# Exploring a nanobody interface with an antitoxin

The target is an antitoxin, or possibly one domain of it: MCQISIKIPDAVLYDTHMSADEAAEFARRTVAMGYYTQNNVSIGYCAQIAGMTEEDFIKYLGQNQISIFQFGSKKEFMEELTNA

The starting nanobody, numbered sequentially rather than by an antibody scheme: EVQLVESGGGLVQAGGSLRLFCAASGFTLSDYLTAWLRQAPGKRREWVADIESNGTIDYADSVKDRFTISRDNAKNTVSLQMNSLKPEDTAIYFCARVDLLEVLLFGVSPAESAYWGQGTQVTVSS

Modelled complex:
């Protein structure tokens, strides 16, 4: 397990009305989203980064209008759909 | 009881339009991926369009810019607007519900996760 620290100016937390804990949760979700969409990291690892269950992370992707099908996986999925 | 019922098929002249509907009962459509597929005589069933639970839409290249998928959550229906129809669009059109959570979390195959309607015939005359 790797731990990474970030520093956020106090004014940002004040202006957004975030506690340190709220800012940490926001950062975890944002980093997890970035790894999913930009680095092809699996849902399981992204959920772990976000501090969520996989089911909740899939719902979180939905709330942010992000397709579950990243990096061209749609075609393979649709081919498998018809192999009943 | 879970049901999917397609409607709106019929006979139409080339260049014409039809709107298909997929009505769901026994479950909430917006919790699933909903897809339209079609099967022409003598051919394999092929994917046409889909809408994910989050509203993300995708189309097959052969229908892009002519067909539009949409979902009405209040009526629990998905529709497919088909414009500029061609004879090669003639097929039985099926809607399918896909449980992406079963596929992603429990290893259910896409084929096993799908629930199909009985289909509606679309015939495009030249």
């Amino acid at each position: 397990m790797c731990q990474i620290s970030i520093k956020i100016p106090d004014a940002v937390l004040y202006d957004t009305h975030m506690s340190a804990d709220e800012a940490a949760e926001f950062a975890r979700r944002t980093v997890a989203m970035g790894y999913y969409t930009q680095n092809n990291v699996s849902i399981g690892y992204c959920a772990q980064i976000a501090g969520m269950t996989e089911e909740d992370f899939i719902k979180y992707l939905g709330q942010n209008q992000i397709s579950i099908f990243q990096f061209g996986s749609k075609k393979e999925f649709m081919e498998e759909l018809t192999n009943a | 009881e879970v049901q999917l019922v397609e409607s709106g098929g019929g006979l139409v002249q080339a260049g014409g339009s039809l709107r298909l509907f997929c009505a769901a009962s026994g479950f909430t459509l917006s919790d699933y991926l909903t897809a339209w597929l079609r099967q022409a005589p003598g051919k394999r069933r092929e994917w046409v369009a889909d809408i994910e639970s989050n509203g993300t839409i995708d189309y097959a290249d052969s229908v892009k810019d002519r067909f539009t998928i949409s979902r009405d959550n209040a009526k629990n229906t998905v529709s497919l607007q088909m414009n500029s129809l061609k004879p090669e669009d003639t097929a039985i059109y099926f809607c399918a519900r896909v449980d992406l959570l079963e596929v992603l979390l429990f290893g259910v195959s896409p084929a096993e996760s799908a629930y199909w309607g009985q289909g509606t015939q679309v015939t495009v005359s030249s």

Every structure and outcome here comes from computational prediction of the binding interface, not from measurement.

## 1. D50A

D50A, in the nanobody's CDR2 loop, makes binding less likely, by the model. In the starting design, our initial reference, Asp50 forms a salt bridge with target Lys74 and rests against target Met78. The alanine variant cannot be placed reliably, plausibly because a methyl group offers the lysine no countercharge.

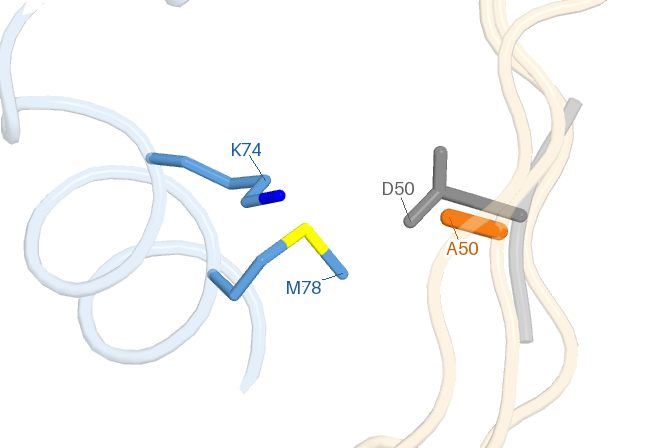
D50A beside target Lys74 and Met78, with the old side chain gray, the new one orange and target residues blue. These views use one predicted model apiece and draw its polar contacts as dashes; the description keeps to bonds found in a majority of the models.

## 2. L101R

With L101R in CDR3, the predicted chance of binding is about the same, so the reference stays. Leu101 lies against target Ile58, whereas arginine forms a salt bridge with target Glu55. Binder Thr56 also loses touch with target Ser67. The new charge pair may roughly repay the lost packing.

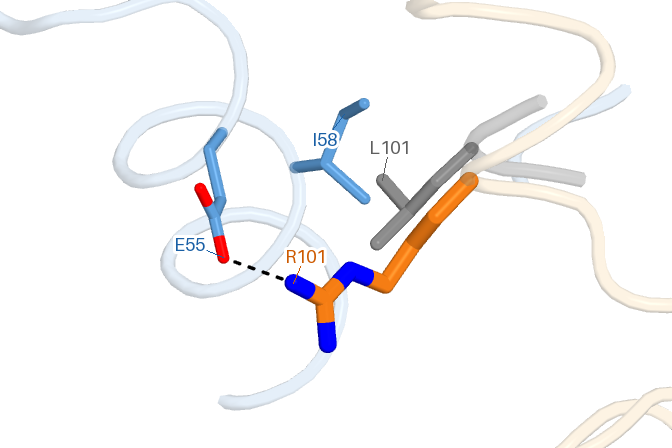
L101R with target Glu55 and Ile58.

## 3. V98T

The model finds V98T, in CDR3, less likely to bind. Val98 sits against target Phe77 and Leu81, and the variant has no dependable pose. Threonine is nearly the same shape as valine but trades a methyl for a hydroxyl, which is probably costly to bury against hydrophobic side chains.

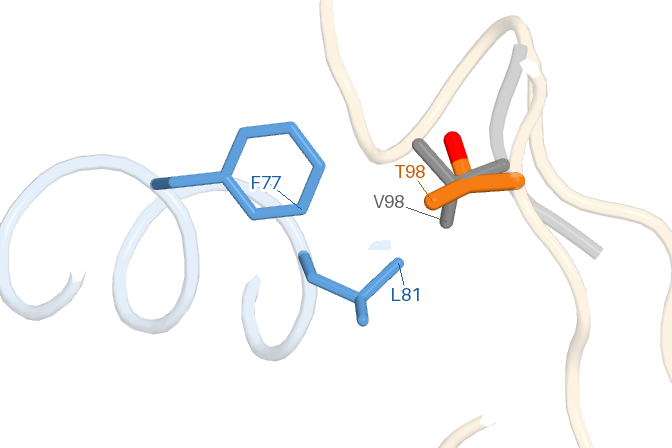
V98T with target Phe77 and Leu81.

## 4. L101A

L101A lowers the modelled likelihood of binding. Leucine reaches target Ile58, while alanine's placement is uncertain. A reasonable reading is that the short side chain gives up that packing without supplying anything like arginine's salt bridge in return.

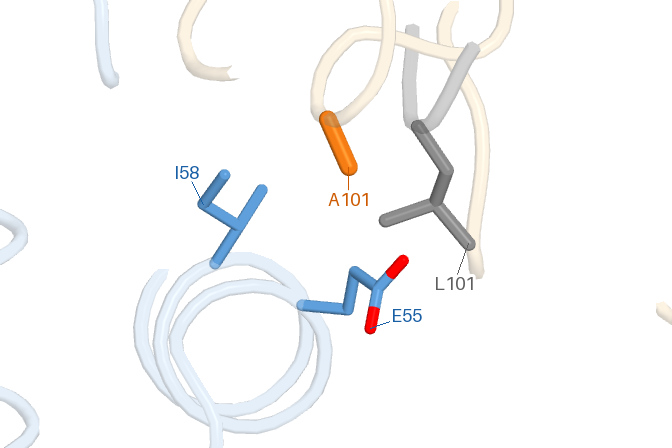
L101A near target Glu55 and Ile58.

## 5. D50G/L105R

Pairing D50G in CDR2 with L105R in CDR3 gives a variant less likely to bind, by the model. Glycine removes the charge partner of target Lys74, and arginine replaces a leucine lying along target Glu54, Glu55 and Ile58. Arginine might seem suited to those glutamates, but no clear arrangement emerges. The missing aspartate could explain the decline, although the two effects cannot be separated.

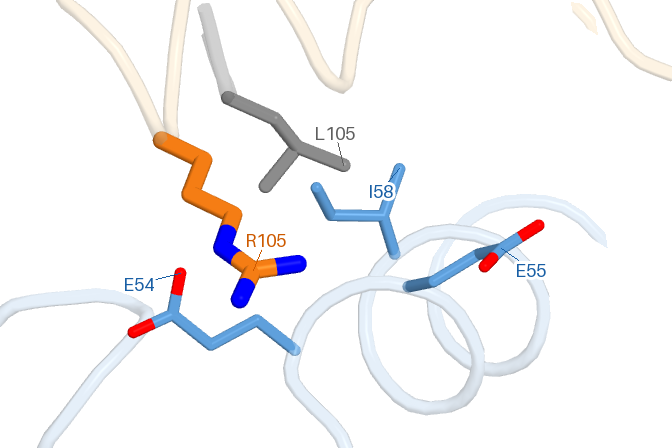
L105R with target Glu54, Glu55 and Ile58.

## 6. E52L

Binding is predicted to be less likely after E52L in CDR2. Glu52 hydrogen-bonds to Ser67 and the backbone of Ile68 in a target loop, and also touches target Phe69. Leucine's side chain can make neither hydrogen bond, which may be why the model cannot settle this variant on the target.

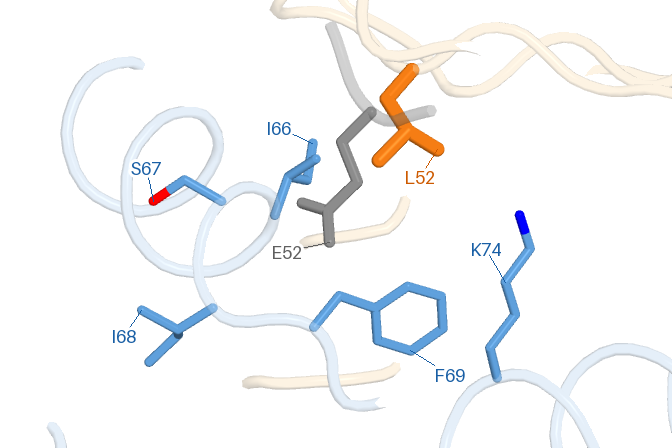
E52L with target Ile66, Ser67, Ile68, Phe69 and Lys74.

## 7. L105V

L105V makes binding more likely, by the model, and becomes the reference. Leucine spans target Glu54, Glu55 and Ile58, while valine touches only Glu54. Binder Leu101 now reaches target Glu55, and binder Leu100 loses contact with target Phe69. The smaller side chain may let CDR3 sit more comfortably against this helical surface.

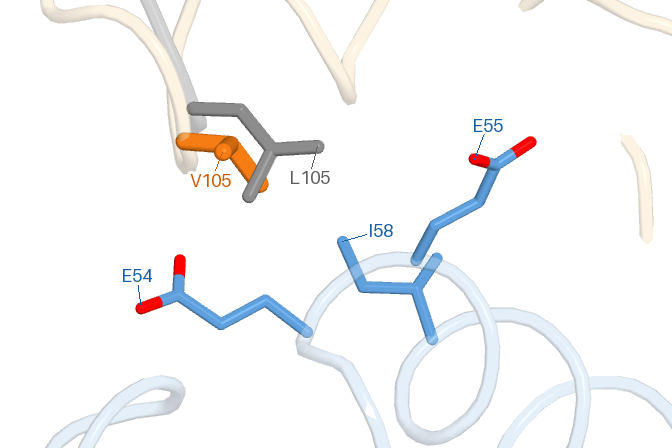
L105V beside target Glu54, Glu55 and Ile58.

## 8. L101H

Against the new reference, L101H is predicted to be less likely to bind. Leu101 contacts target Glu55 and Ile58, but histidine's position is unresolved. Its polar, mostly uncharged ring probably reproduces neither leucine's hydrophobic fit nor arginine's long, charged reach.

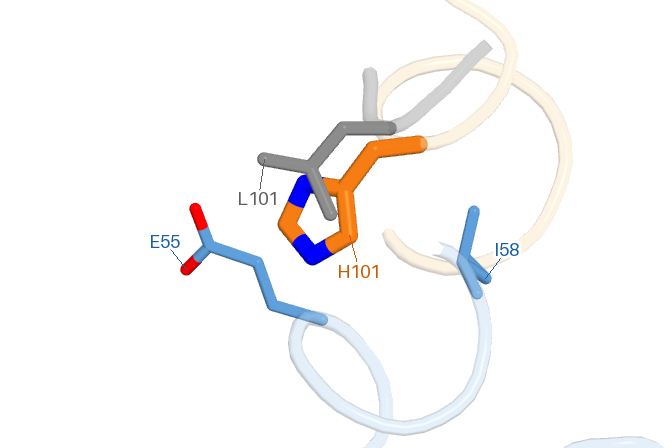
L101H with target Glu55 and Ile58.

## 9. V105W

V105W sharply reduces the modelled chance of binding. Valine rests on target Glu54, and the tryptophan variant finds no convincing pose. Since valine also outperforms leucine, space here appears limited, and a bulky indole may crowd the target helix.

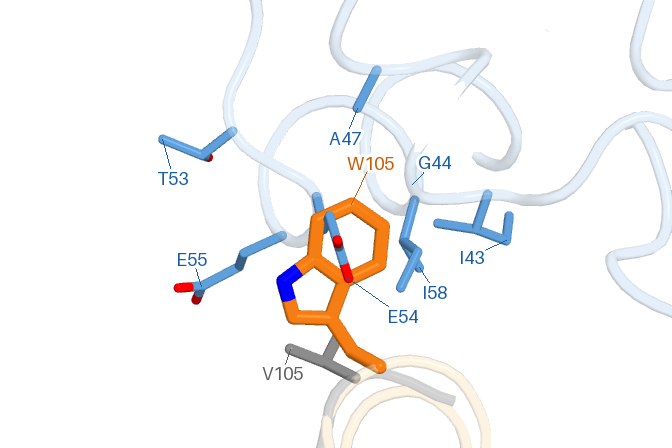
V105W laid onto the reference's pose, with surrounding target residues including Ile43, Glu54, Glu55 and Ile58.

## 10. L101W/V103T

The CDR3 pair L101W/V103T is far less likely to bind, by the model. In the reference, Leu101 meets target Glu55 and Ile58, and Val103 meets target Phe77. Neither replacement can be positioned with confidence. Tryptophan may be too large, threonine too polar beside the aromatic ring, or both.

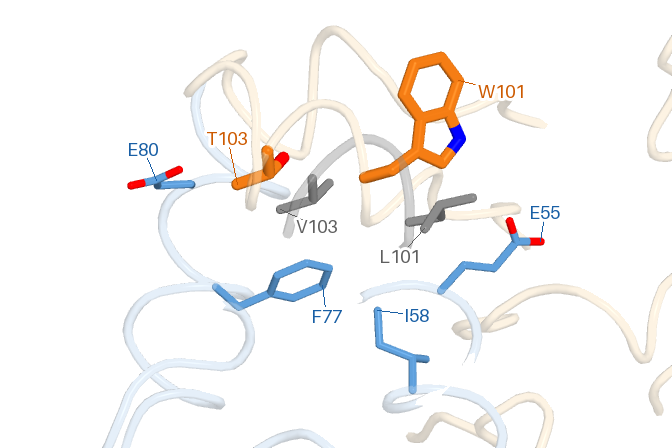
L101W/V103T laid onto the reference's pose, with target Glu55, Ile58, Phe77 and Glu80.

## 11. E112D

E112D in CDR3 leaves the predicted likelihood of binding essentially unchanged and is not kept. Neither residue makes lasting contact with the target. Shortening such a side chain while preserving its charge presumably changes little at the interface.

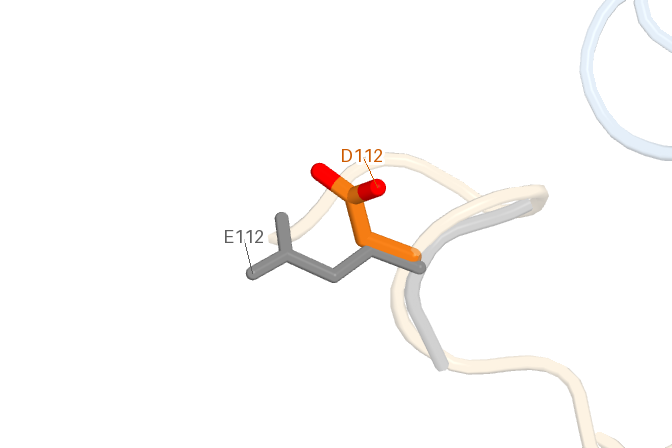
E112D, with no target residue close enough to draw.

## 12. A114D

After A114D in CDR3, the model considers binding much less likely. Ala114 only grazes target Leu81, yet the aspartate variant has no reliable placement. Even a marginal contact may leave little room for charge: the carboxylate could be unfavorable beside leucine, or could disturb the binder's own loop.

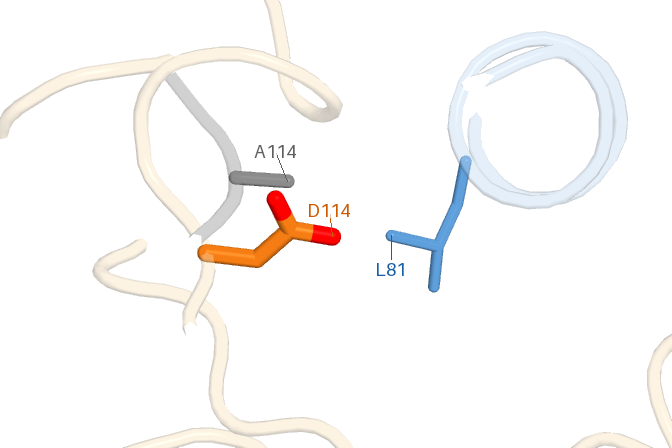
A114D next to target Leu81.

## 13. L33M/L104A

L33M/L104A, spanning CDR1 and CDR3, is predicted to be far less likely to bind. Leu33 touches target Phe69, while Leu104 bridges target Ile58 and Ile68. The variant's contacts are uncertain. Methionine stays hydrophobic, so a gap left by alanine is a tempting explanation, but neither substitution is tested alone.

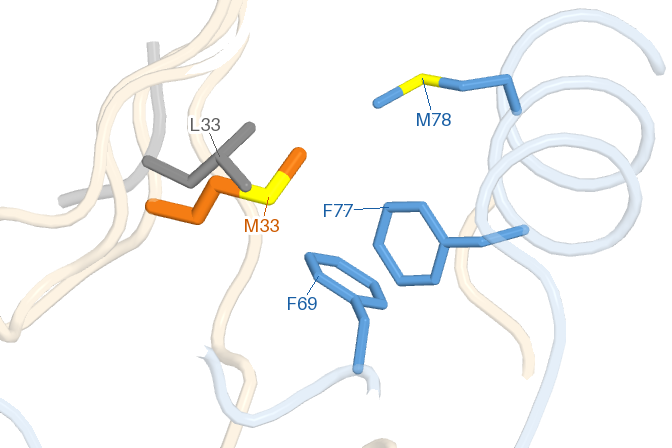
L33M with target Phe69, Phe77 and Met78.

## 14. T56I

The modelled chance of binding rises with T56I in CDR2, which joins L105V in the reference. Threonine touches only target Ser67, whereas isoleucine extends along Gln65, Ile66 and Ser67. Binder Asn54 loses its hydrogen bond to the backbone of target Ile66, but broader packing by the larger, nonpolar side chain seems to outweigh that.

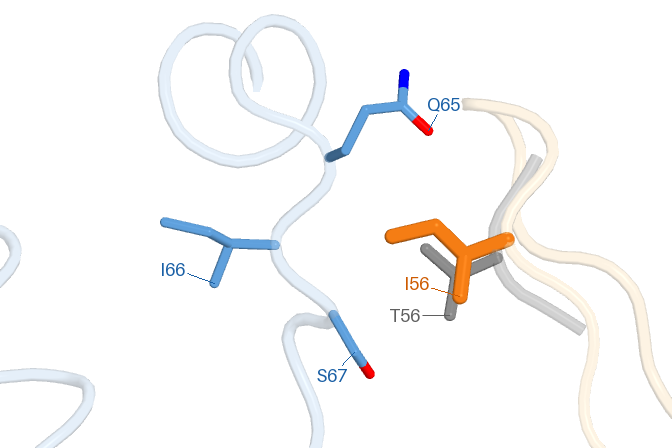
T56I along target Gln65, Ile66 and Ser67.

## 15. L33Y/F106G

L33Y/F106G is more likely to bind, by the model, and both substitutions are carried forward. Where Leu33 reaches only target Phe69, tyrosine also meets Phe77 and Met78. CDR3 position 106 has no persistent target contact before or after.

Elsewhere, binder Asn54 gains a hydrogen bond to the backbone of target Gly62, and binder Leu100 regains target Phe69, while binder Leu37 and Val98 lose target Leu81. The tyrosine ring plausibly fills the hydrophobic patch better, though glycine could contribute by changing how CDR3 bends.

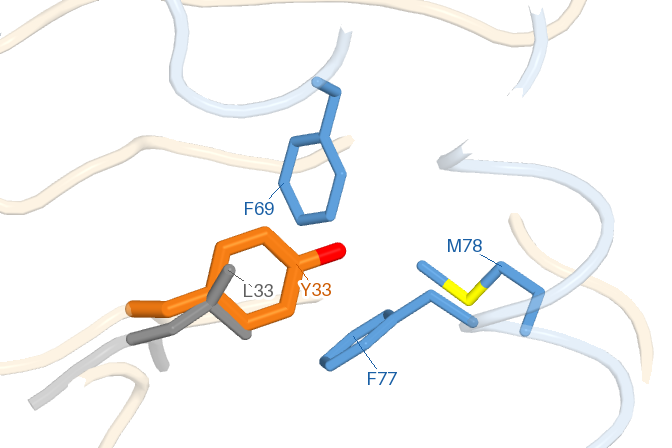
L33Y with target Phe69, Phe77 and Met78.

## 16. Y33L/L101R

Predicted binding becomes far less likely with Y33L/L101R. Leu33 keeps target Phe69 but gives up Phe77 and Met78. Arg101 merely brushes target Ile58, with neither leucine's packing nor the salt bridge to target Glu55 seen in variant 2. Binder Asn54 loses its hydrogen bond to target Gly62, and binder Leu104 loses contact with target Ile43. Both substitutions may contribute, so arginine's earlier neutrality need not hold in this setting.

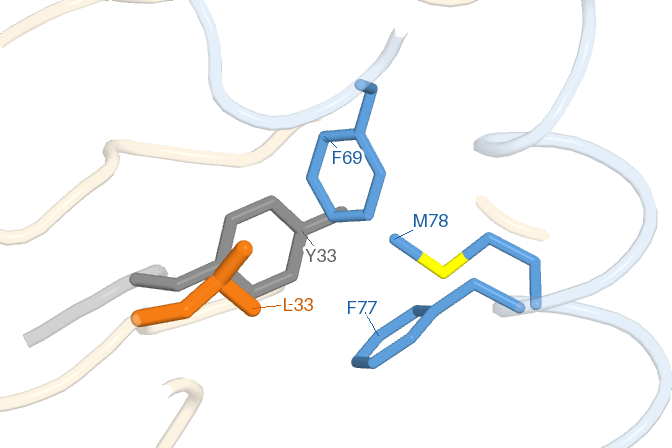
Y33L with target Phe69, Phe77 and Met78.

## 17. P110R

The model judges P110R, in CDR3, much less likely to bind. Pro110 nestles against Phe77, Glu80 and Leu81 on a target helix. Arginine could in principle pair with the glutamate, but no trustworthy pose results. Proline's compact ring and its restraint on the backbone may both matter.

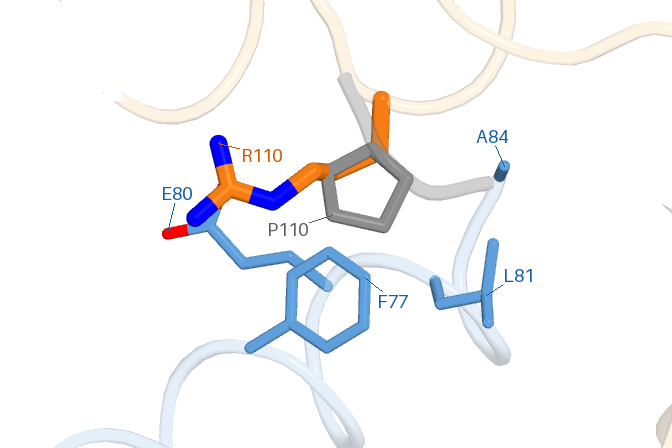
P110R with target Phe77, Glu80, Leu81 and Ala84.

## What this target wants from a binder

The best design is variant 15, carrying L33Y/T56I/L105V/F106G. By the model it is far more likely to bind than the start, although its predicted interface is only moderately confident.

Its sequence: EVQLVESGGGLVQAGGSLRLFCAASGFTLSDYYTAWLRQAPGKRREWVADIESNGIIDYADSVKDRFTISRDNAKNTVSLQMNSLKPEDTAIYFCARVDLLEVLVGGVSPAESAYWGQGTQVTVSS

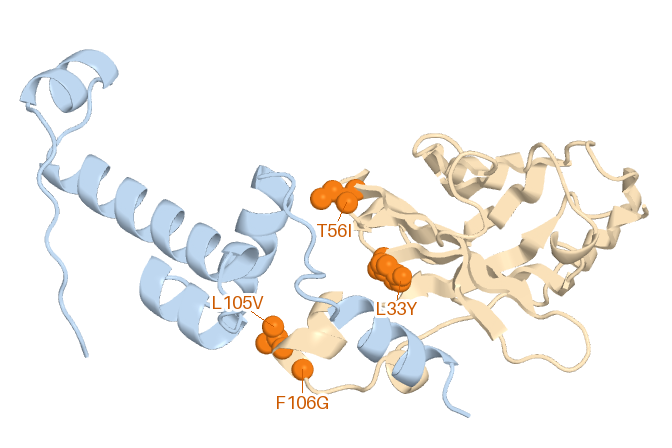
The whole final complex, with the target pale blue, the binder pale orange and side chains that differ from the start as orange spheres.

The predictions favor hydrophobic cover over target Phe69, Phe77, Met78 and Leu81. The binder supplies it through compact Val98 and Pro110, Leu100, framework Trp47 and Trp116, and aromatic Tyr33, whose benefit is seen only alongside Gly106. Around target Glu54, Glu55 and Ile58, they favor leucines at binder positions 101 and 104 and a smaller valine at 105.

In CDR2, the favored design keeps acidic Asp50 and Asp58 opposite target Lys74. Binder Glu52 hydrogen-bonds to the target loop, binder Asn54 to the backbone of target Gly62, and binder Ile56 adds nonpolar packing along the loop.

The predictions argue against removing the acids at binder positions 50 and 52, adding polarity at 98 or charge at 114, putting alanine or histidine at 101, placing a bulky ring at 105, and exchanging Pro110 for arginine.